The target is peptidyl-prolyl cis-trans isomerase.

Target sequence: MTESNQSPGRASTATLHTNLGDINLTLFPDHAPKTVANFVGLADGTKYYSQPNAKNETEGPFFDGSIFHRVIDGFMIQGGDPTGTGRGGPGYRFGDEFHPELQFDRPYLLAMANAGPGTNGSQFFITVARTPHLNFKHTIFGEVADQGSRDVVDTIATTGTGAADQPLEDIVIERVSVEFED
Starting binder sequence, the first "current lead": DAEARAKAIALYRELAAKATPEAARLARVLLRLPLSGYPPSPGYGPGEYYAGKTSEEKFEDFRDAMYDVFYAQ

Computed backbone of the complex, before any changes:
Amino acid sequence: MTESNQSPGRASTATLHTNLGDINLTLFPDHAPKTVANFVGLADGTKYYSQPNAKNETEGPFFDGSIFHRVIDGFMIQGGDPTGTGRGGPGYRFGDEFHPELQFDRPYLLAMANAGPGTNGSQFFITVARTPHLNFKHTIFGEVADQGSRDVVDTIATTGTGAADQPLEDIVIERVSVEFED
Amino acid sequence: DAEARAKAIALYRELAAKATPEAARLARVLLRLPLSGYPPSPGYGPGEYYAGKTSEEKFEDFRDAMYDVFYAQ
């Protein structure tokens, strides 16, 4: 987390603008500063990454045009992979940021997907249930901010899916906007 | 593999007898994931997460997840 005079300031909210509606997110920069900085920097294109984004470029907004590639009703919706295969990422990995006060004790939490300790990249998920089996295994870095956004998440979570739980019709993150505190 | 599957189903049946509907619903979702080769955690697919793990270690991950779902509250 940075509290310097650099612009942009400290990120506190983001919006996923999807073809099914907007998802407003409250971010937790005090609890997960590196994870929030990673998400925001990928979202606005200011963070370096070495793997192609969904437009097959290696610069610019990383999540634009990506999909929710894995959707499991009663569990979570997962995205942030520009390849749409579930195996992609930004070309780097970084450590976990767990906090004792942040647990999967309510639905609609925003957290990082991983392949075990210290393997965070770009993939994230939003829960639709209490998922206590994930406590201290996945960095929580935000939550869904309002009821309208939770309704959009629920619409996504209940969509028809096929192989590997991928939605039958793509659910696209068309762009991500970020709001910063002063 | 077949033995781990049978142990997972037996564990689910044992725990579900006292579960809330919500916990039982999540547990049924989680039971399905090992059958399709996926771990109970959101990840990059089963190949990387399970690299080097035995069938018993995969069952232990599932068992621990089930206990957390059923007894976390």
């Amino acid at each position: 987390m940075t509290e310097s005079n650099q612009s942009p300031g400290r990120a506190s909210t983001a919006t996923l603008h999807t073809n099914l509606g907007d998802i407003n997110l409250t971010l937790f920069p005090d609890h997960a500063p590196k994870t929030v900085a990673n998400f925001v920097g990928l979202a606005d294109g200011t963070k370096y990454y070495s793997q192609p984004n969904a437009k097959n470029e290696t610069e610019g907004p990383f999540f634009d045009g990506s999909i929710f590639h894995r959707v499991i009703d009663g569990f979570m919706i997962q995205g942030g992979d520009p390849t749409g295969t579930g195996r992609g990422g930004p070309g780097y990995r970084f450590g976990d940021e767990f906090h004792p006060e942040l647990q999967f004790d309510r639905p609609y939490l925003l957290a990082m997907a991983n392949a075990g300790p210290g393997t965070n990249g770009s993939q994230f998920f939003i829960t639709v249930a209490r998922t206590p089996h994930l406590n201290f295994k996945h960095t929580i870095f935000g939550e869904v901010a309002d009821q309208g956004s939770r309704d959009v998440v629920d619409t996504i979570a209940t969509t028809g899916t096929g192989a590997a739980d991928q939605p039958l019709e793509d659910i696209v993150i068309e762009r991500v906007s970020v709001e910063f505190e002063d | 593999d077949a033995e781990a599957r049978a142990k997972a189903i037996a564990l689910y049946r044992e725990l579900a007898a006292k579960a809330t509907p919500e916990a039982a619903r999540l547990a049924r979702v989680l039971l399905r994931l090992p059958l399709s080769g996926y771990p109970p955690s959101p990840g990059y697919g089963p190949g990387e997460y399970y690299a080097g793990k035995t069938s018993e270690e995969k069952f232990e991950d599932f068992r621990d997840a089930m206990y957390d779902v059923f007894y976390a509250q």

Everything below about structure and binding was computed by a model, and none of it was measured at the bench.

The first mutant combined L30->N and D68->Y on the binder. It was predicted to grip the target much less firmly than the current lead, so the lead stayed as it was. L30, on the binder's second helix, had been lying against the target's F75 and H133, while D68 on helix 3 also touched H133. The model couldn't place the mutant reliably, so its new contacts can't be read. A plausible reason is that N30 put a polar group where a greasy one had been, but the two substitutions weren't separated.

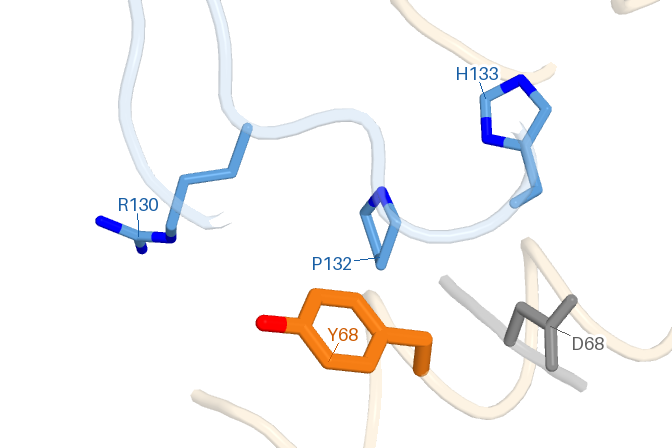
Close-up of D68->Y on the binder, with the old side chain in gray, the new one in orange and the target's R130, P132 and H133 in blue. These views use one predicted model apiece and draw its polar contacts as dashes; the discussion ignores those that don't recur across predictions.

Next came E22->K, L26->M and A72->Q together. Introduced into the current lead, they produced a predicted loss in binding, and none was kept. L26 had been in contact with the target's F75 and T131, A72 had rested on its P132, and E22 had only grazed its R130. No dependable pose came back for this mutant either. K22 would put a positive charge near the positive R130, which may have hurt, though any of the three could be responsible.

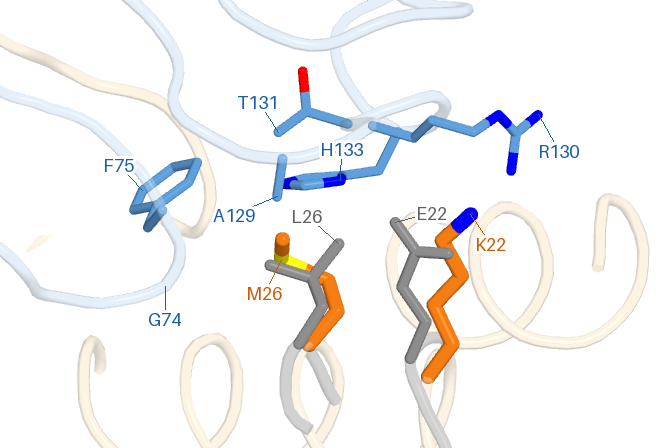
Close-up of L26->M and E22->K on the binder, near the target's F75, R130, T131 and H133.

Q73->R was tested alone, in the loop at the binder's C-terminal end. The Q73->R mutant was predicted to engage the target about as strongly as the current lead did, so the lead didn't change. Q73 had made only slight contact with the target's R130. R73 formed a hydrogen bond to R130 through its own backbone, not its side chain. Perhaps that small gain was offset by putting two positive side chains close together.

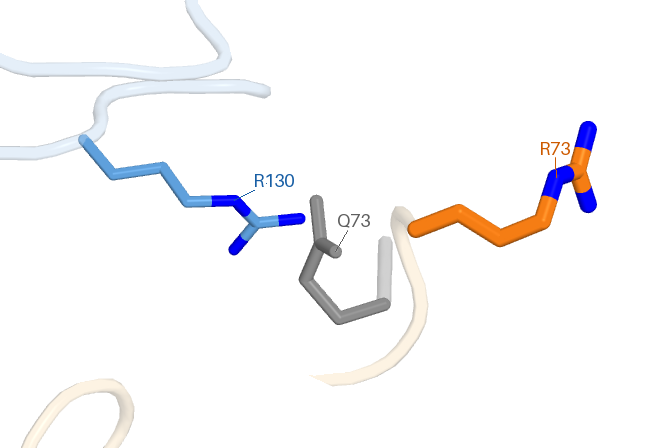
Close-up of Q73->R on the binder, with the target's R130.

The next mutant carried V29->I, L30->I and P42->Q. Think of this set as a severe predicted downgrade to binding; the lead was retained. V29 and L30 had both touched the target's F75, and L30 its H133 as well. P42 had sat among the target's F75, M76, F125, L134 and H138, with a backbone-to-backbone hydrogen bond to N114. The mutant's pose wasn't trustworthy. The isoleucines stay greasy, so polar Q42 in that largely hydrophobic setting is the likelier suspect, but nothing here isolates it.

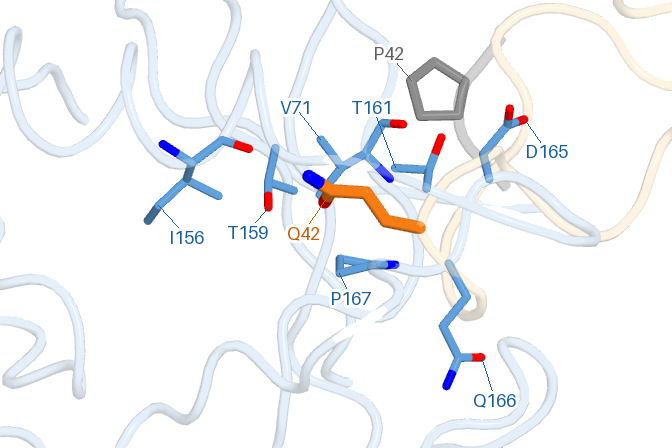
Close-up of P42->Q on the binder, laid onto the earlier design's pose, with nearby target residues including V71, T159 and D165.

Y38->S and P42->I were then made together, both in the loop after helix 2. With them, predicted binding weakened drastically, and neither was carried forward. Y38 had been lying against the target's R70, and P42 held the same pocket and N114 hydrogen bond as before. The model again gave no pose worth interpreting. Serine is far too small to replace tyrosine's ring beside R70, which may explain part of the loss. I42 is still greasy, so its share is unclear.

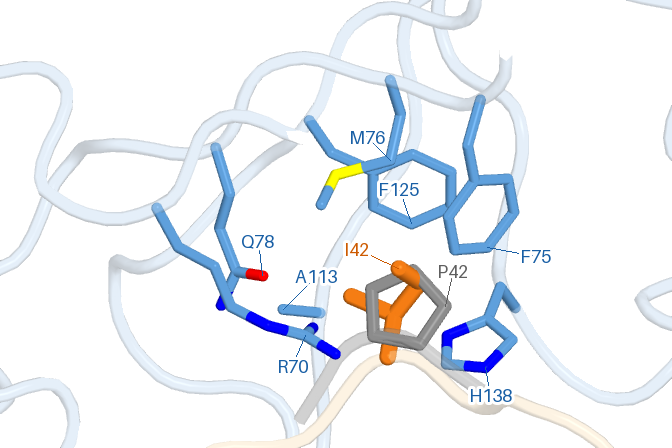
Close-up of P42->I on the binder, near the target's F75, M76, F125 and H138.

L26->K was a single substitution on helix 2. It yielded a binder predicted to grip the target far less firmly than the current lead, which remained in place. L26 had been nestled against the target's F75 and T131, and the mutant's own arrangement couldn't be modelled with confidence. The likely problem is a charged side chain replacing a greasy one beside F75, and here there's no second substitution to share the blame.

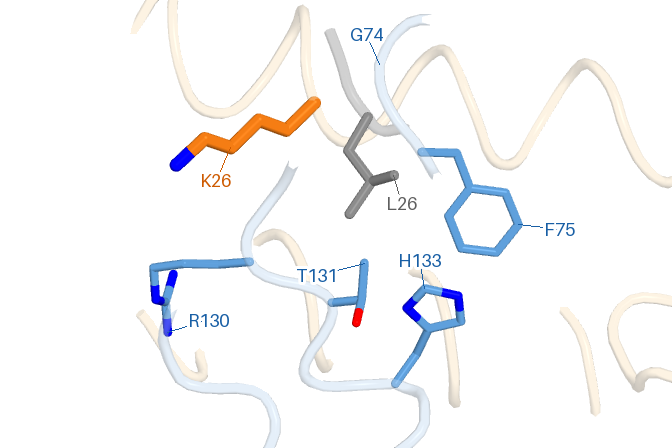
Close-up of L26->K on the binder, laid onto the earlier design's pose, with the target's F75, R130, T131 and H133.

R13->E on helix 1 and Q73->F in the C-terminal loop were introduced together. In the current lead they produced a predicted gain in binding, so both were kept and this mutant became the new lead. Residue 13 had no steady target contact before or after. Residue 73 went from grazing the target's R130 to covering both R130 and P132. A broad aromatic ring can offer more surface to those two neighbors than glutamine does, which probably helped, though R13->E can't be excluded as a contributor.

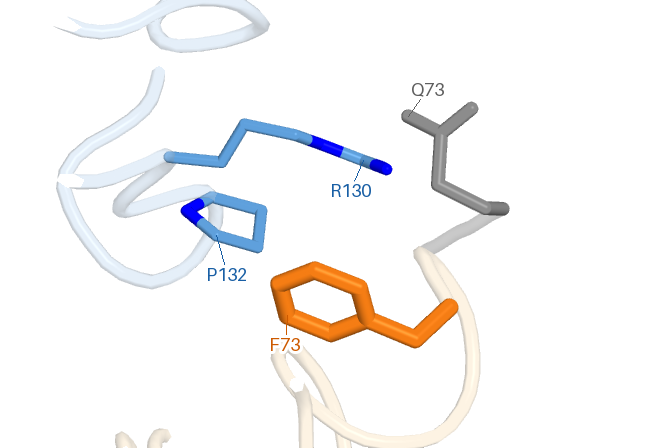
Close-up of Q73->F on the binder, with the target's R130 and P132.

F73->D then changed that loop position alone, with E13 still present. The F73->D mutant was predicted to engage the target less strongly than the current lead did, so F73 stayed. D73 retained only a slight touch on the target's R130 and lost P132, while the binder's L30 regained contact with the target's F75. Aspartate's charge is opposite to R130's, yet that apparently didn't make up for the lost aromatic surface. This result does support F73 itself, independent of residue 13.

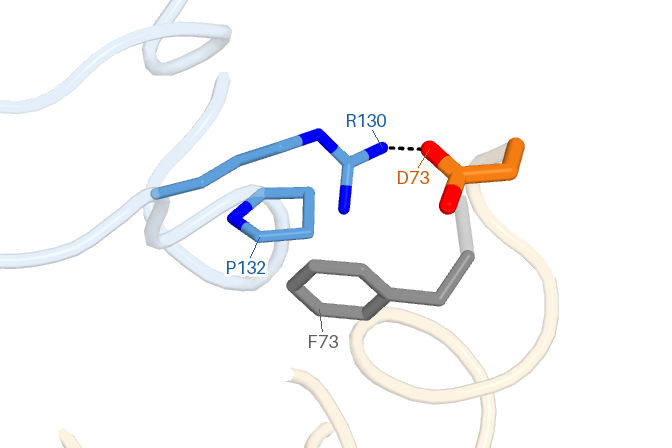
Close-up of F73->D on the binder, with the target's R130 and P132.

R25->F and L30->M followed, both on helix 2. Think of the pair as a large predicted downgrade; the lead held. R25 had no steady target contact, while L30 was resting on the target's H133. The mutant's pose was too uncertain to show what replaced that. Methionine is also greasy, so simple polarity doesn't explain the drop, and the contacts can't say which substitution caused it.

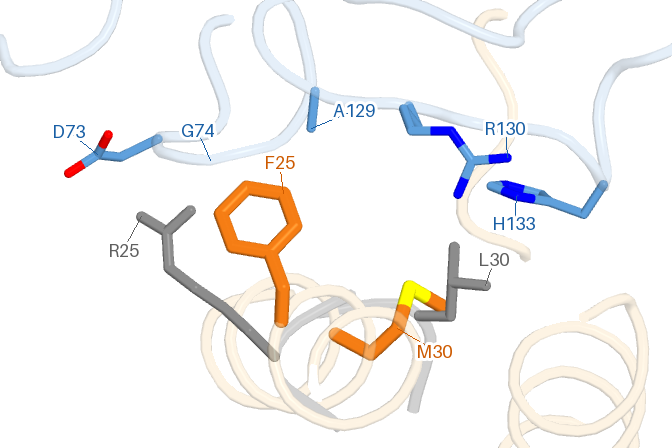
Close-up of L30->M and R25->F on the binder, near the target's D73, G74, R130 and H133.

A27->L was made alone on helix 2. With it, predicted binding improved greatly, and L27 was carried forward in a new lead. Neither the alanine nor the leucine made a steady contact with the target, so the interface doesn't explain the gain. One guess is that the larger greasy side chain packs better within the binder and steadies the helix.

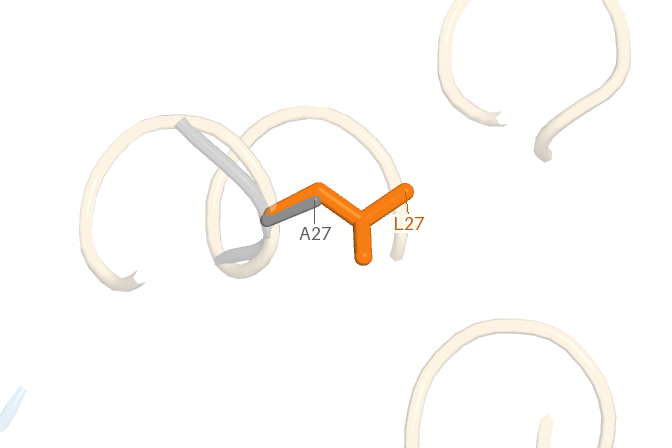
Close-up of A27->L on the binder, where no target residue is close enough to be drawn.

L33->M, near the end of helix 2, yielded a binder predicted to grip the target about as firmly as the current lead, so L33 was retained. In this lead, L33 lightly brushed the target's R70, I72 and F75. M33 made fuller contact with F75, and the binder's V29 picked up the target's G74. Leucine and methionine are both greasy and similar in size, which probably explains why little changed.

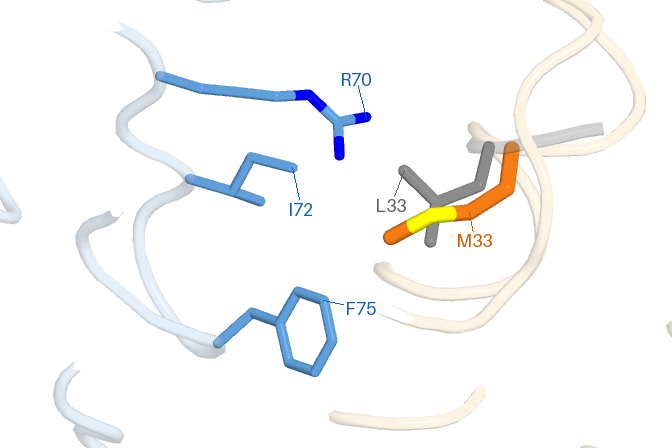
Close-up of L33->M on the binder, with the target's R70, I72 and F75.

Three substitutions came next: L30->A, R32->E and Y44->I. Introduced into the current lead, they produced a heavy predicted loss in binding, and all were dropped. A30 lost the target's H133, and E32 lost R32's salt bridge with the target's D165. Y44 had touched the target's R93, A113, N114, A115 and Q123, with side-chain hydrogen bonds to the backbone of A113, T119 and G121. I44 kept A113 and N114, added R87 and gained a backbone-to-backbone hydrogen bond with N114; the binder's G45 gained one with G86. Isoleucine has no hydroxyl to replace tyrosine's side-chain hydrogen bonds, a likely part of the loss, but the three effects can't be separated.

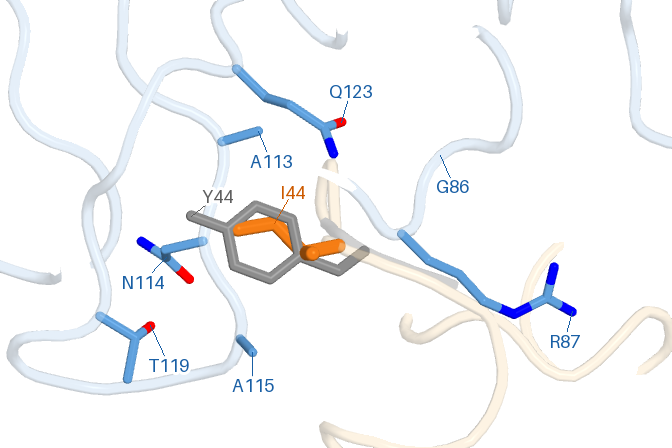
Close-up of Y44->I on the binder, near the target's R87, A113, N114, T119 and Q123.

Y38->Q was tried by itself. The Y38->Q mutant was predicted to engage the target far less strongly than the current lead did, so Y38 stayed. The tyrosine had been lying against the target's R70, and no reliable pose showed what glutamine did there. Glutamine is polar but has no aromatic ring, which suggests that the ring matters beside R70.

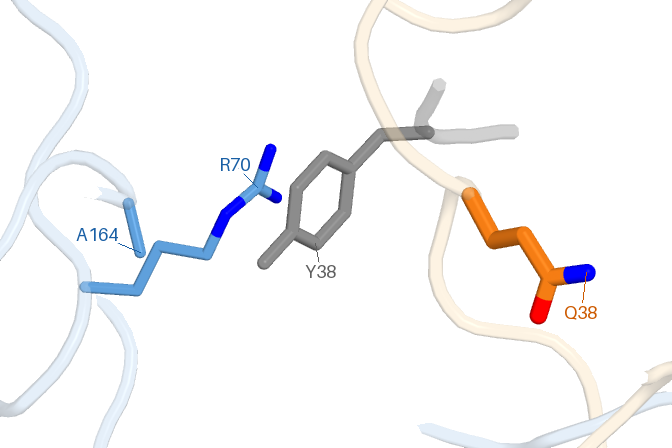
Close-up of Y38->Q on the binder, laid onto the earlier design's pose, with the target's R70 and A164.

E22->K and R32->Y were paired on helix 2. Think of them as a predicted downgrade to binding; the lead was unchanged. In this lead, E22 formed a salt bridge with the target's R130, and K22 had no steady target contact. Y32 still reached the target's D165 with a hydrogen bond and surface contact, but R32's salt bridge was gone. The binder's A72 gained a backbone hydrogen bond to R130. Giving up two opposite-charge pairs probably cost more than that returned, though the share of each is unknown.

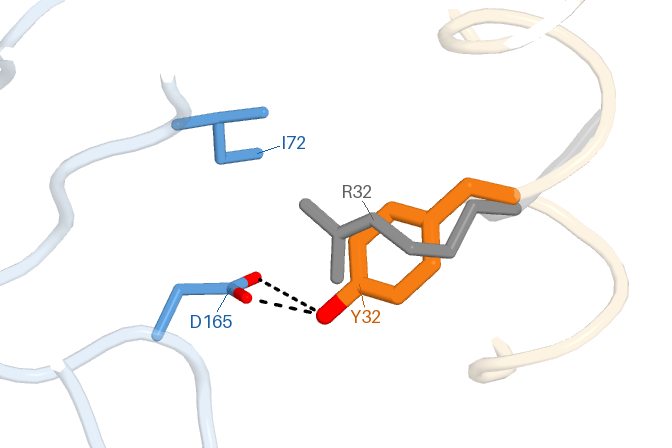
Close-up of R32->Y on the binder, with the target's I72 and D165.

E22->S was then combined with Y44->A. With both, predicted binding weakened sharply, and neither was adopted. At stake were E22's salt bridge with the target's R130 and Y44's broad set of contacts and hydrogen bonds around A113, T119 and G121. The mutant had no pose solid enough to read. Alanine can't supply either tyrosine's ring or its hydroxyl, so Y44->A may well have contributed heavily, but E22->S was there too.

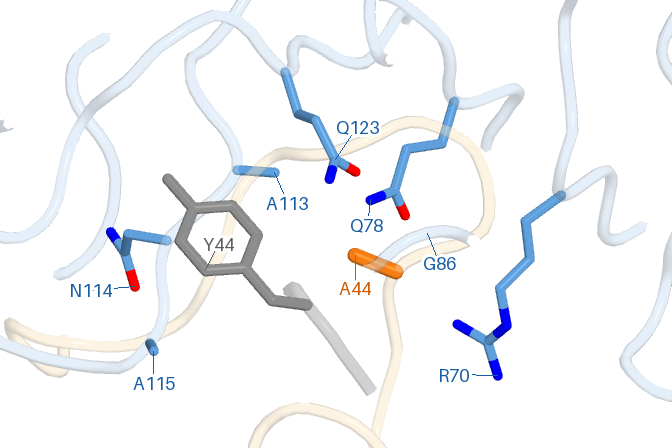
Close-up of Y44->A on the binder, laid onto the earlier design's pose, near the target's A113, N114, A115 and Q123.

Y38->R and E48->D, both in the long loop, yielded a binder predicted to grip the target much less firmly than the current lead, which was kept. R38 placed a positive charge close to the target's positive R70. D48 lost E48's salt bridge with the target's R93 and its contact with A115, and the binder's Y44 also lost R93 and A115. A new backbone-to-backbone hydrogen bond between the binder's G45 and the target's G86 didn't compensate. Charge repulsion at R70 is a reasonable partial explanation, but the pair wasn't split.

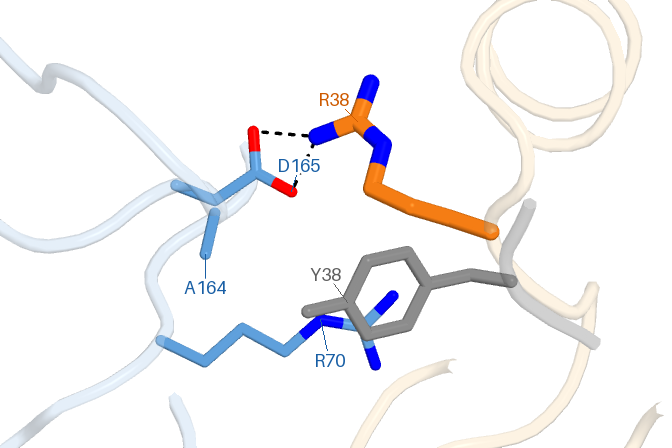
Close-up of Y38->R on the binder, with the target's R70, A164 and D165.

P40->A was a single loop substitution. Introduced into the current lead, it produced no real net change in predicted binding, so P40 remained. P40 had made a backbone hydrogen bond to the target's H133. A40 was left with only light contact with F75, H133 and L134. That hydrogen bond seems to have been worth little overall, since its loss didn't move the prediction.

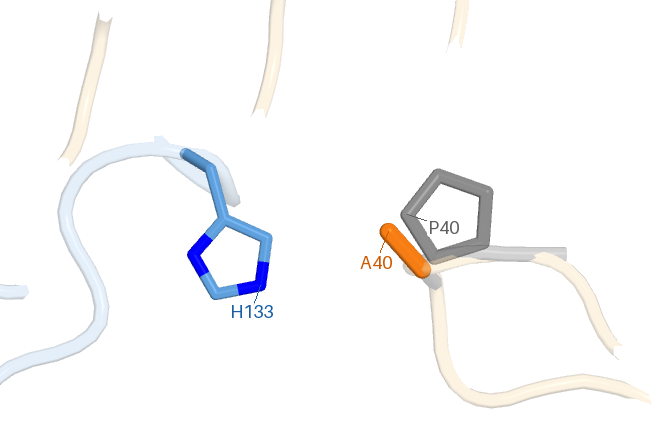
Close-up of P40->A on the binder, with the target's H133.

Y12->F on helix 1, P34->F at the end of helix 2 and M66->L on helix 3 were made together. This mutant was predicted to engage the target far more strongly than the current lead did, and all three substitutions were kept. None of these positions had a steady target contact before or after. Elsewhere, the binder's L26 regained the target's T131, which seems too small a change to explain the gain. Better packing inside the binder is possible, but the contacts don't show it, and no single substitution can take the credit.

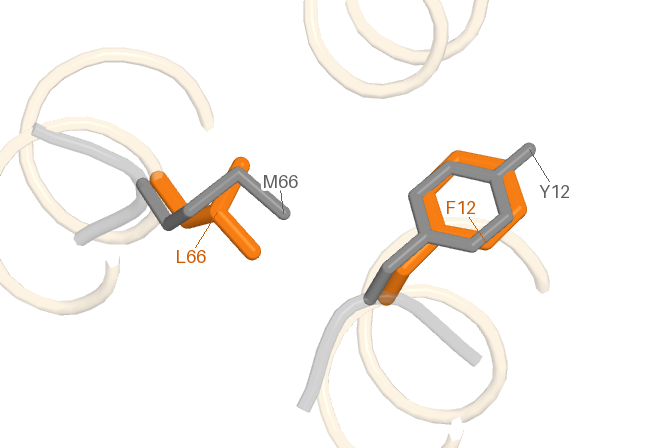
Close-up of Y12->F and M66->L on the binder, where no target residue is close enough to be drawn.

That mutant was the last one and the overall best, predicted to be far better than the start. It carries Y12->F, R13->E, A27->L, P34->F, M66->L and Q73->F.

Final binder sequence: DAEARAKAIALFEELAAKATPEAARLLRVLLRLFLSGYPPSPGYGPGEYYAGKTSEEKFEDFRDALYDVFYAF

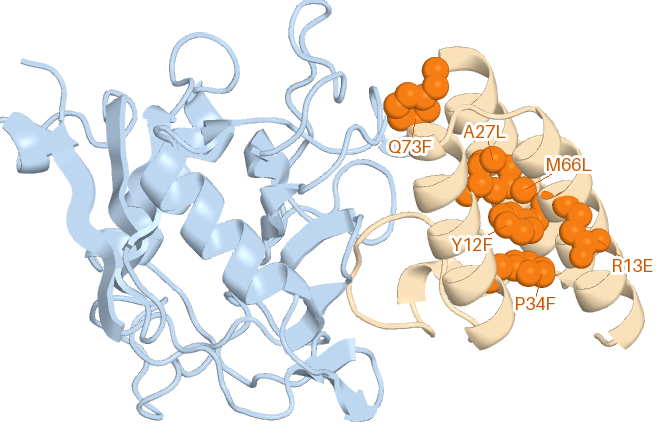
The whole final complex, with the target in pale blue, the binder in pale orange and the side chains that differ from the start as orange spheres.

So what does this target want from a binder? The predictions favor a greasy helix face against its F75, T131 and H133. L26 is the clearest case, since lysine alone was very costly there. L30 looks worth keeping, although every change to it came with others, and position 33 accepted either leucine or methionine.

In the loop, they favor an aromatic residue at 38 beside the target's R70: glutamine alone did badly, and mutants with serine or arginine there did too. Tyrosine at 44 offers both a ring and a hydroxyl, and P42 fills a mostly greasy pocket, but their replacements were only tested in combinations. P40 tolerated alanine. At 73, a ring over R130 and P132 beat aspartate directly.

For charge, the predictions favor an acid at 22 facing R130, arginine at 32 facing D165 and glutamate at 48 facing R93, all with the caution that none was tested alone. Avoid placing like charges together, or a charge in the greasy patch at 26. Finally, look beyond the interface: A27->L brought a large predicted gain without touching the target.